Fitting a minibinder to a DUF59 domain

The site on this DUF59 domain-containing protein from a Chloroflexota bacterium mixes greasy helical surface with charged side chains and proline-bearing loops. A binder has to cover the nonpolar parts without stranding polar groups away from water.

Target sequence: MTVETITKEVVISKLKEVLDPHTGTNVYDMGLIQDLVVEPQHIALRFVLTSNFCPIGMQLGIALKRKLRELPIEKIDVRIDNYLRSSELEQLLATM

Starting 88-residue binder: SNLDKLIADLLKDNIFMTLIKMLKVRGDPDYVAKLARSLHEFIKENGFEPFVDEEILELIDEMYEAAENGDWDKVFEKVEEIKEKLNQ

Here is the predicted structure of the unmutated complex.
């Protein structure tokens, strides 16, 4: 039985699967992920939107959290920056 | 519940911002269609239907179908109808 260690590189690979449907570019290579911290049972990051009036901010935030939940990590903390409803979206993501 | 209201408020703003963006990019039909499809799929894939007014859901479905059929006049007719309902 093999227990896989969740590395920062594994987390980045997951983040690259989250695409901006407008550009087709992933959120990590677009520079939208800041302050990424990966610990054995804890992921923390800031998701920084390019505009505080982003029509797909809620969609991307949820997609991001769900993609990370594919990893067997106890705590995943996502902060939302530069978004009109950052606090509310953070609260929703905390329930996921 | 408090979570239900949170989701409903976020969705109302997400829907509104999507409609405003569609109006801004109306000269780009592919982008308009992507916005309509992403909104429609987002609501369905997350099971968010209960948090959106039923009449608004029906209008979003009609807007999406119109965009898939290339009926841009109908798309923007529905955009205006949804905007009006959101202000009520």
């Amino acid at each position: 039985m093999t227990v896989e260690t969740i590395t920062k590189e594994v987390v980045i690979s997951k983040l690259k699967e989250v695409l901006d449907p407008h550009t087709g570019t992933n959120v990590y290579d677009m520079g939208l992920i800041q302050d990424l911290v990966v610990e054995p049972q804890h992921i923390a990051l800031r998701f920084v939107l390019t505009s505080n009036f982003c029509p797909i901010g809620m969609q991307l935030g949820i997609a991001l959290k769900r993609k990370l939940r594919e990893l067997p990590i106890e705590k995943i903390d996502v902060r939302i920056d530069n978004y009109l409803r950052s606090s509310e979206l953070e609260q929703l993501l905390a329930t996921m | 519940s408090n979570l239900d209201k949170l989701i409903a408020d976020l969705l109302k703003d997400n829907i509104f911002m999507t409609l405003i963006k569609m109006l801004k990019v109306r000269g780009d039909p592919d982008y308009v269609a992507k916005l309509a499809r992403s909104l429609h799929e987002f609501i369905k894939e997350n099971g968010f239907e209960p948090f959106v007014d039923e009449e608004i859901l029906e209008l979003i479905d009609e807007m999406y179908e119109a965009a898939e059929n290339g009926d841009w006049d109908k798309v923007f007719e529905k955009v205006e109808e949804i905007k009006e309902k959101l202000n009520q």

All structures and binding outcomes here were predicted, and none was measured. Each round changed the working design, initially this starting sequence, and was compared with it.

The first round tried I20A/Y31R/F42L. On the binder's second helix, Y31 lay against target H22, and F42 against target M58, Q59 and I62; I20 had no lasting contact. The variant was expected to be about as strong a binder and was not kept. R31 only grazed H22 and L42 let go of I62, but new contacts may have compensated, including a hydrogen bond from binder S38 to Q59.

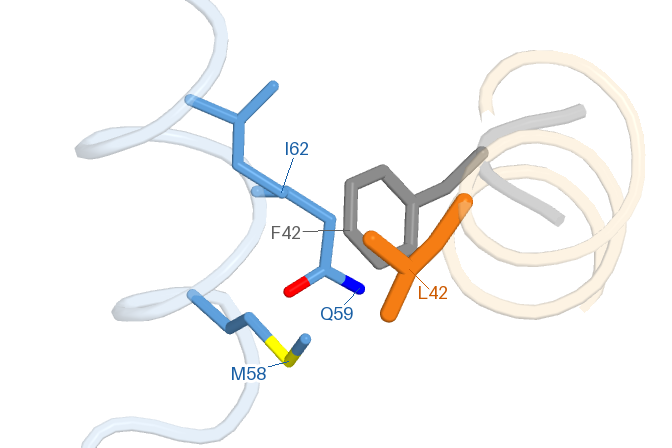
F42L beside target M58, Q59 and I62, with the old side chain gray, the new one orange and target residues blue. These views use one predicted model apiece and draw its polar contacts as dashes; only those that persist from model to model count as bonds in the text.

L3Y/L10N/I20L altered the first helix, where L3 touched target T95 and L10 nestled among target M58, R85, E88, L89 and L92. A much weaker binder was expected, and no reliable complex emerged. Putting a polar amide into L10's largely greasy seat was a plausible cause.

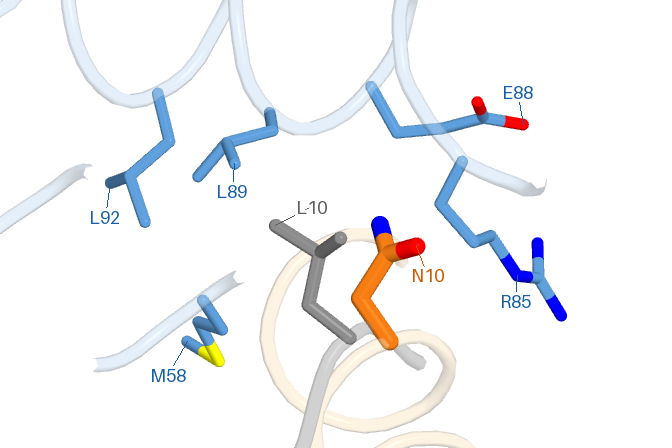
L10N overlaid on the working design's pose, near target M58, R85, E88, L89 and L92.

L10W/F42Y enlarged both of those residues that met target M58 from the middle of the interface. This too was expected to be a far weaker binder, with no dependable pose. Tryptophan may have been too bulky, though tyrosine's hydroxyl could also have contributed.

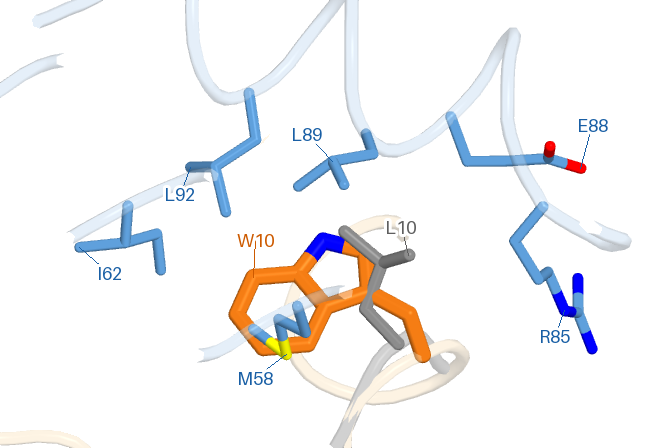
L10W overlaid on the working design's pose, near target M58, I62, L89 and L92.

Next came L11I/L35F/F42Y. Binder L11 and F42 both touched target M58, while L35 had no consistent partner. The prediction was for a much weaker binder. Yet I11 and Y42 kept the old contacts, and F35 reached target H22, so the contacts did not explain the decline.

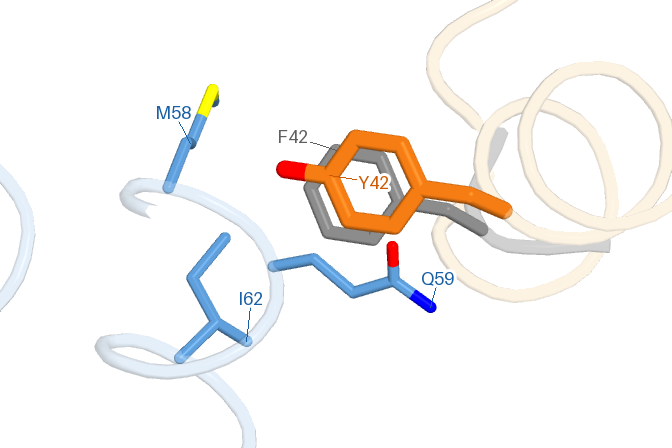
F42Y with target M58, Q59 and I62.

In K21I/S38N/F42L, binder K21 had rested on target P55, S38 had brushed Q59, and F42 had covered M58, Q59 and I62. Expected strength hardly moved, and the working design stayed. I21 added target F53 and N38 met P21 and I56, but binder M17 left P55 and L42 left I62, perhaps an even trade.

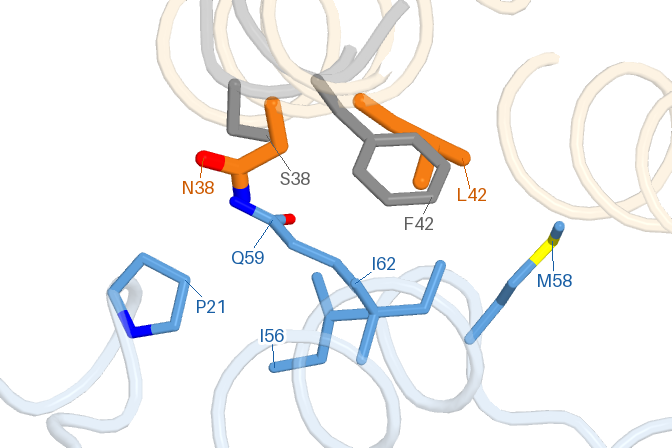
F42L and S38N with target P21, I56, M58, Q59 and I62.

L6I/F42L paired the same change over target M58 with one at binder L6, which lay against target E88, Q91 and L92. The variant was expected to be a stronger binder and became the working design. I6 gave up L92, L42 gave up I62, and binder S38 gained a hydrogen bond to Q59. A better fit was possible, but that bond had also appeared in the first round without a net gain, and neither change was tested alone.

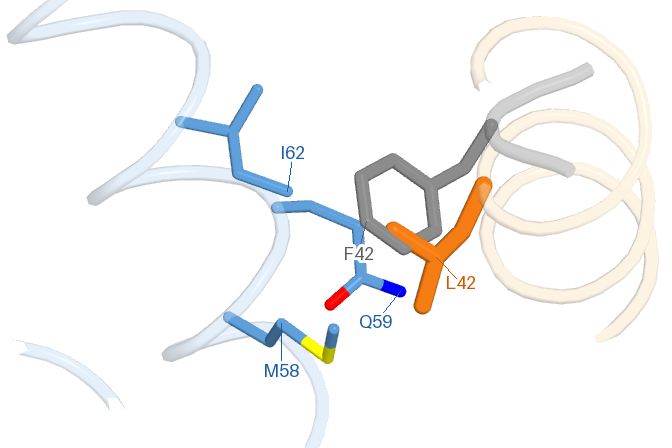
F42L against target M58, Q59 and I62.

T18V/L35V/N46R followed. Binder T18 hydrogen-bonded to the backbone of target P55, L35 now leaned on that proline, and N46 touched I62 and hydrogen-bonded to R66. The result was expected to be a far weaker binder and had no trustworthy pose. Valine lacks threonine's hydroxyl, and R46 would have faced another positive charge in R66; either could have hurt.

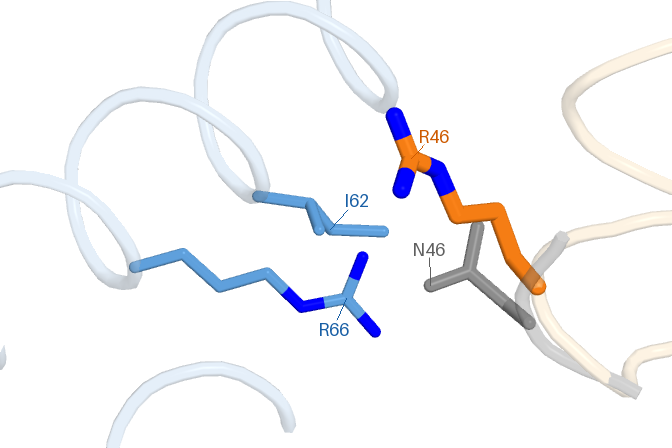
N46R overlaid on the working design's pose, near target I62 and R66.

L10M/K34S/N46F changed the leucine beside target M58, a lysine skimming target P21 and H22, and the asparagine bonded to R66. A weaker binder was expected. M10 kept leucine's partners, S34 touched H22, and F46 lay on I62 and R66 but could not hydrogen-bond. Binder N14 and T18 also lost their bonds to Q59 and P55, so the cost may have been in polar contacts.

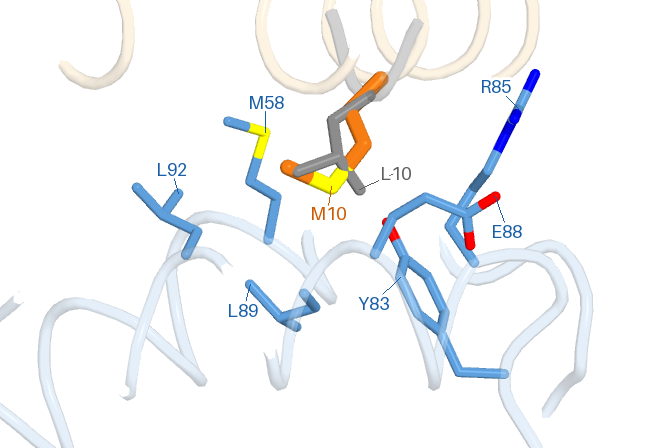
L10M among target M58, R85, E88, L89 and L92.

L35Y/L42E replaced the binder leucines on target P55 and on M58 and Q59. It was expected to be a much weaker binder. Y35 moved to target H22, displacing or accompanying the loss of binder Y31's contact there, and E42 bonded to Q59's backbone but abandoned M58. The N14 and T18 bonds disappeared. A carboxylate probably suited this greasy patch poorly, although the ring at 35 was also suspect.

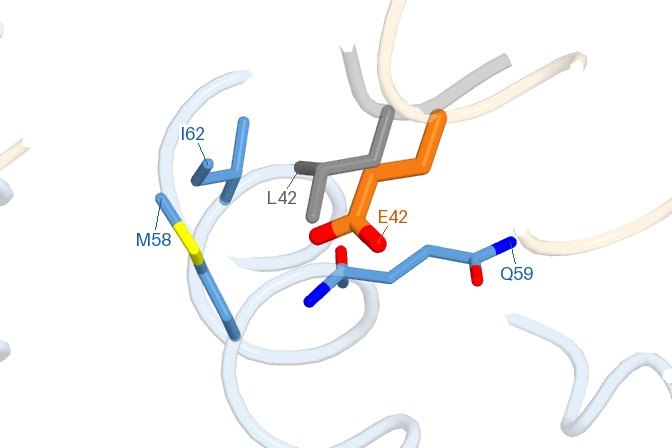
L42E beside target M58, Q59 and I62.

L3F/L10Y/M17L ran along the first helix: L3 touched target L92 and T95, L10 sat by M58 and L89, and M17 spanned F53, P55 and Y83. The expectation was a far weaker binder, without a credible complex. Crowding by a ring at position 10 would fit the earlier tryptophan result.

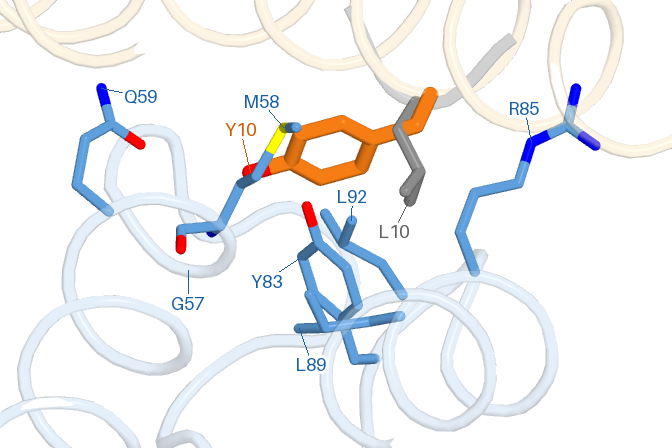
L10Y overlaid on the working design's pose, near target M58, Y83, R85, L89 and L92.

With L10Q/L35F, the binder exchanged its leucines against target M58 and P55. This variant was also expected to be much weaker, and its placement was uncertain. Glutamine may have shared asparagine's polarity problem at 10, while F35 had already featured in a large decline.

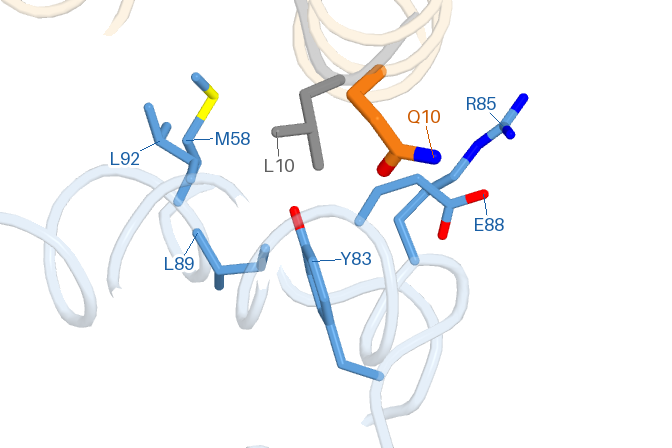
L10Q overlaid on the working design's pose, near target M58, R85, E88, L89 and L92.

I7V/K34F shortened the binder residue on target L92 and replaced the lysine grazing P21 and H22. It was expected to be neither a stronger nor a weaker binder, and was set aside. F34 covered target P21, H22 and I56, possibly offsetting V7's fainter contact with L92 and the loss of binder T18's hydrogen bond.

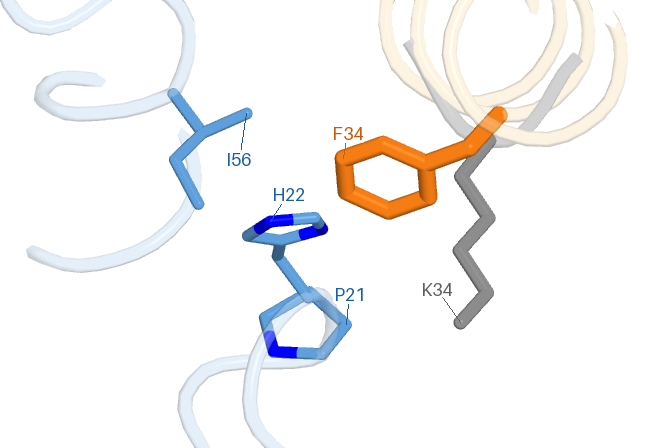
K34F with target P21, H22 and I56.

In D9R/K12R/T18H, binder D9 had just reached target R85, K12 had no regular partner, and T18 had bonded to the P55 backbone. A far weaker binder was predicted. R9 formed a salt bridge with target E88 but came close to the positive R85. R12 stayed free, and H18 kept the bond while pressing on P55. Repulsion or histidine's bulk could have been responsible.

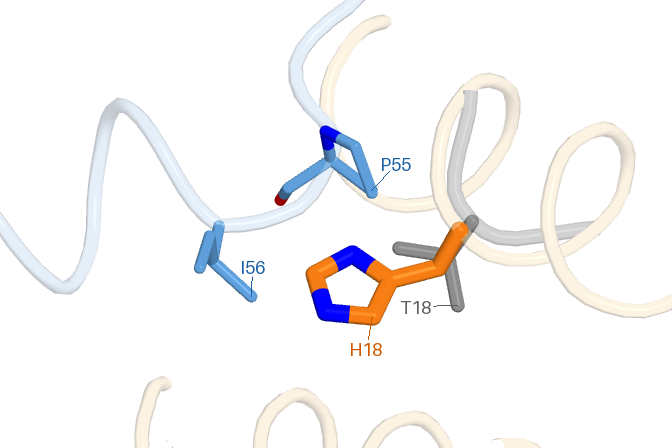
T18H beside target P55 and I56.

D9N/L10W/F48Y changed the aspartate near target R85, its neighboring leucine by M58, and binder loop residue F48, which lay on M58 and I62. Again the variant was expected to be a much weaker binder, and no convincing pose was found. Tryptophan at 10, common to both rounds that tried it and lost the pose, was the likeliest cause.

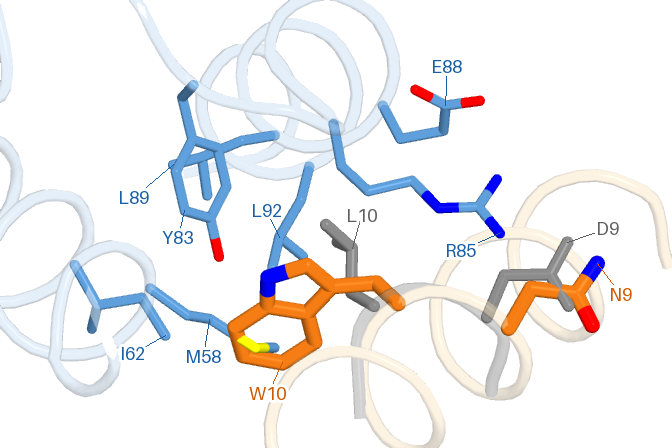
L10W and D9N overlaid on the working design's pose, near target M58, R85, E88, L89 and L92.

D9R/K21E/K44H altered binder D9 at the fringe of target R85, K21 on target P55, and K44, which lacked a stable contact. Expected to be a stronger binder, it became the working design. R9 lay along R85 and E88 and formed a salt bridge with E88; E21 stayed on P55 and H44 remained unengaged. The bridge plausibly helped, though it was not isolated. Since R9 was tolerated here, T18H became the likelier source of the earlier decline.

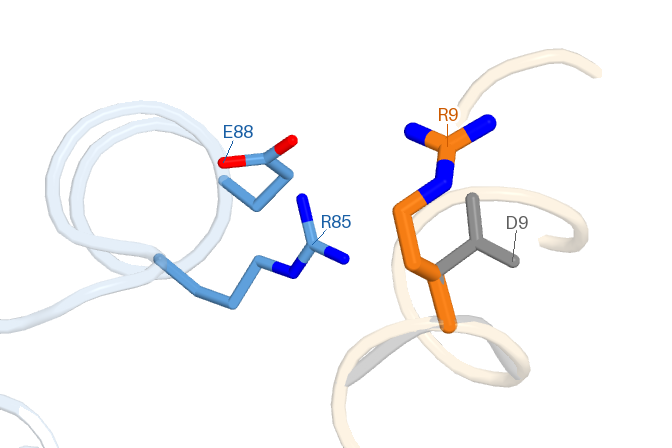
D9R with target R85 and E88.

K12R/F51Y/E80D made conservative changes at binder positions with no persistent target contact. An equally strong binder, or nearly so, was expected, and the changes were not adopted. The new residues also stayed off the target, which probably explained the indifference.

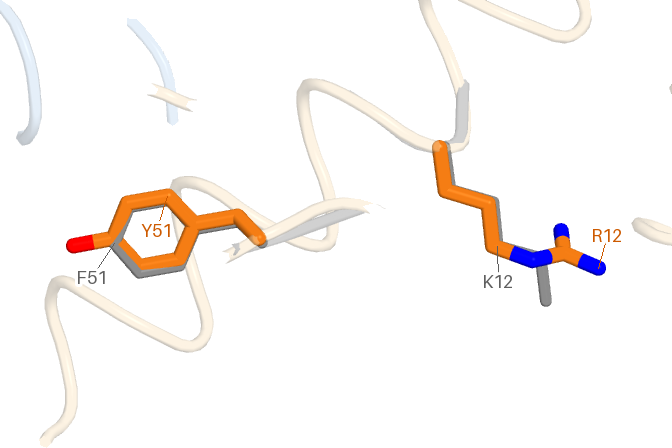
K12R and F51Y, with no target residue near enough to draw.

D13A/K34D removed binder D13's salt bridge with target R85 and replaced K34, by now hydrogen-bonded to the backbone of target P21. The variant was expected to be a comparable binder, so the working design stood. A13 only brushed R85, but D34 bonded to target H22 and binder F16 and I20 met F53, perhaps making up the loss.

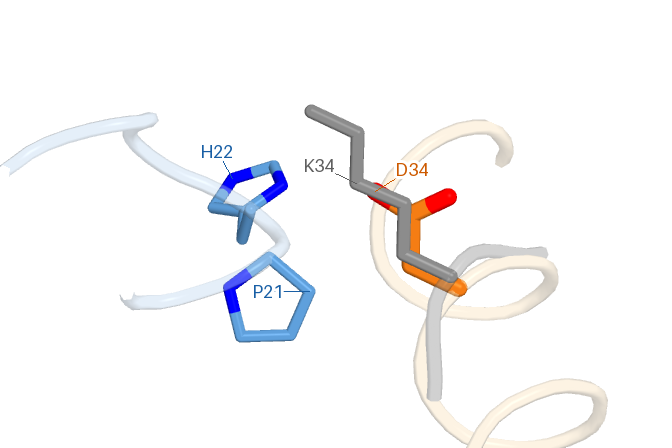
K34D beside target P21 and H22.

The best design carried L6I/D9R/K21E/F42L/K44H. It had a confidently modelled interface and was expected to be a much stronger binder than the start.

Final sequence: SNLDKIIARLLKDNIFMTLIEMLKVRGDPDYVAKLARSLHELIHENGFEPFVDEEILELIDEMYEAAENGDWDKVFEKVEEIKEKLNQ

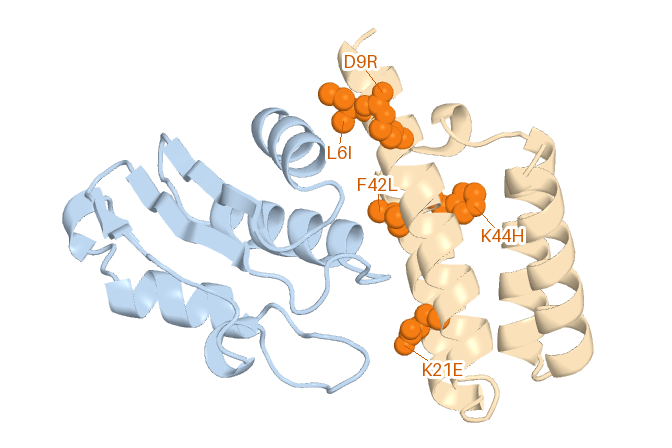
The final complex, with the target pale blue, the binder pale orange and side chains differing from the start as orange spheres.

The predictions favored a nonpolar center on target M58, I62, L89 and L92, covered by binder L10, L11, L42 and F48, with L3, I6 and I7 continuing along the target's last helix. Position 10 appeared to need leucine: variants with rings or amides there lost their pose, and the methionine variant was predicted to be weaker. Position 42 accepted leucine or phenylalanine, whereas tyrosine and glutamate appeared only in large declines. Around target P55, the models favored keeping binder M17, a small T18 and leucine at 35, avoiding rings or valine there.

At the rim, the favored design paired binder R9 with target E88, N46 with R66, and N14 and S38 with Q59. Binder positions 21 and 34 tolerated varied chemistry, and D13's salt bridge seemed replaceable. Because every round combined changes, these preferences remained inferences.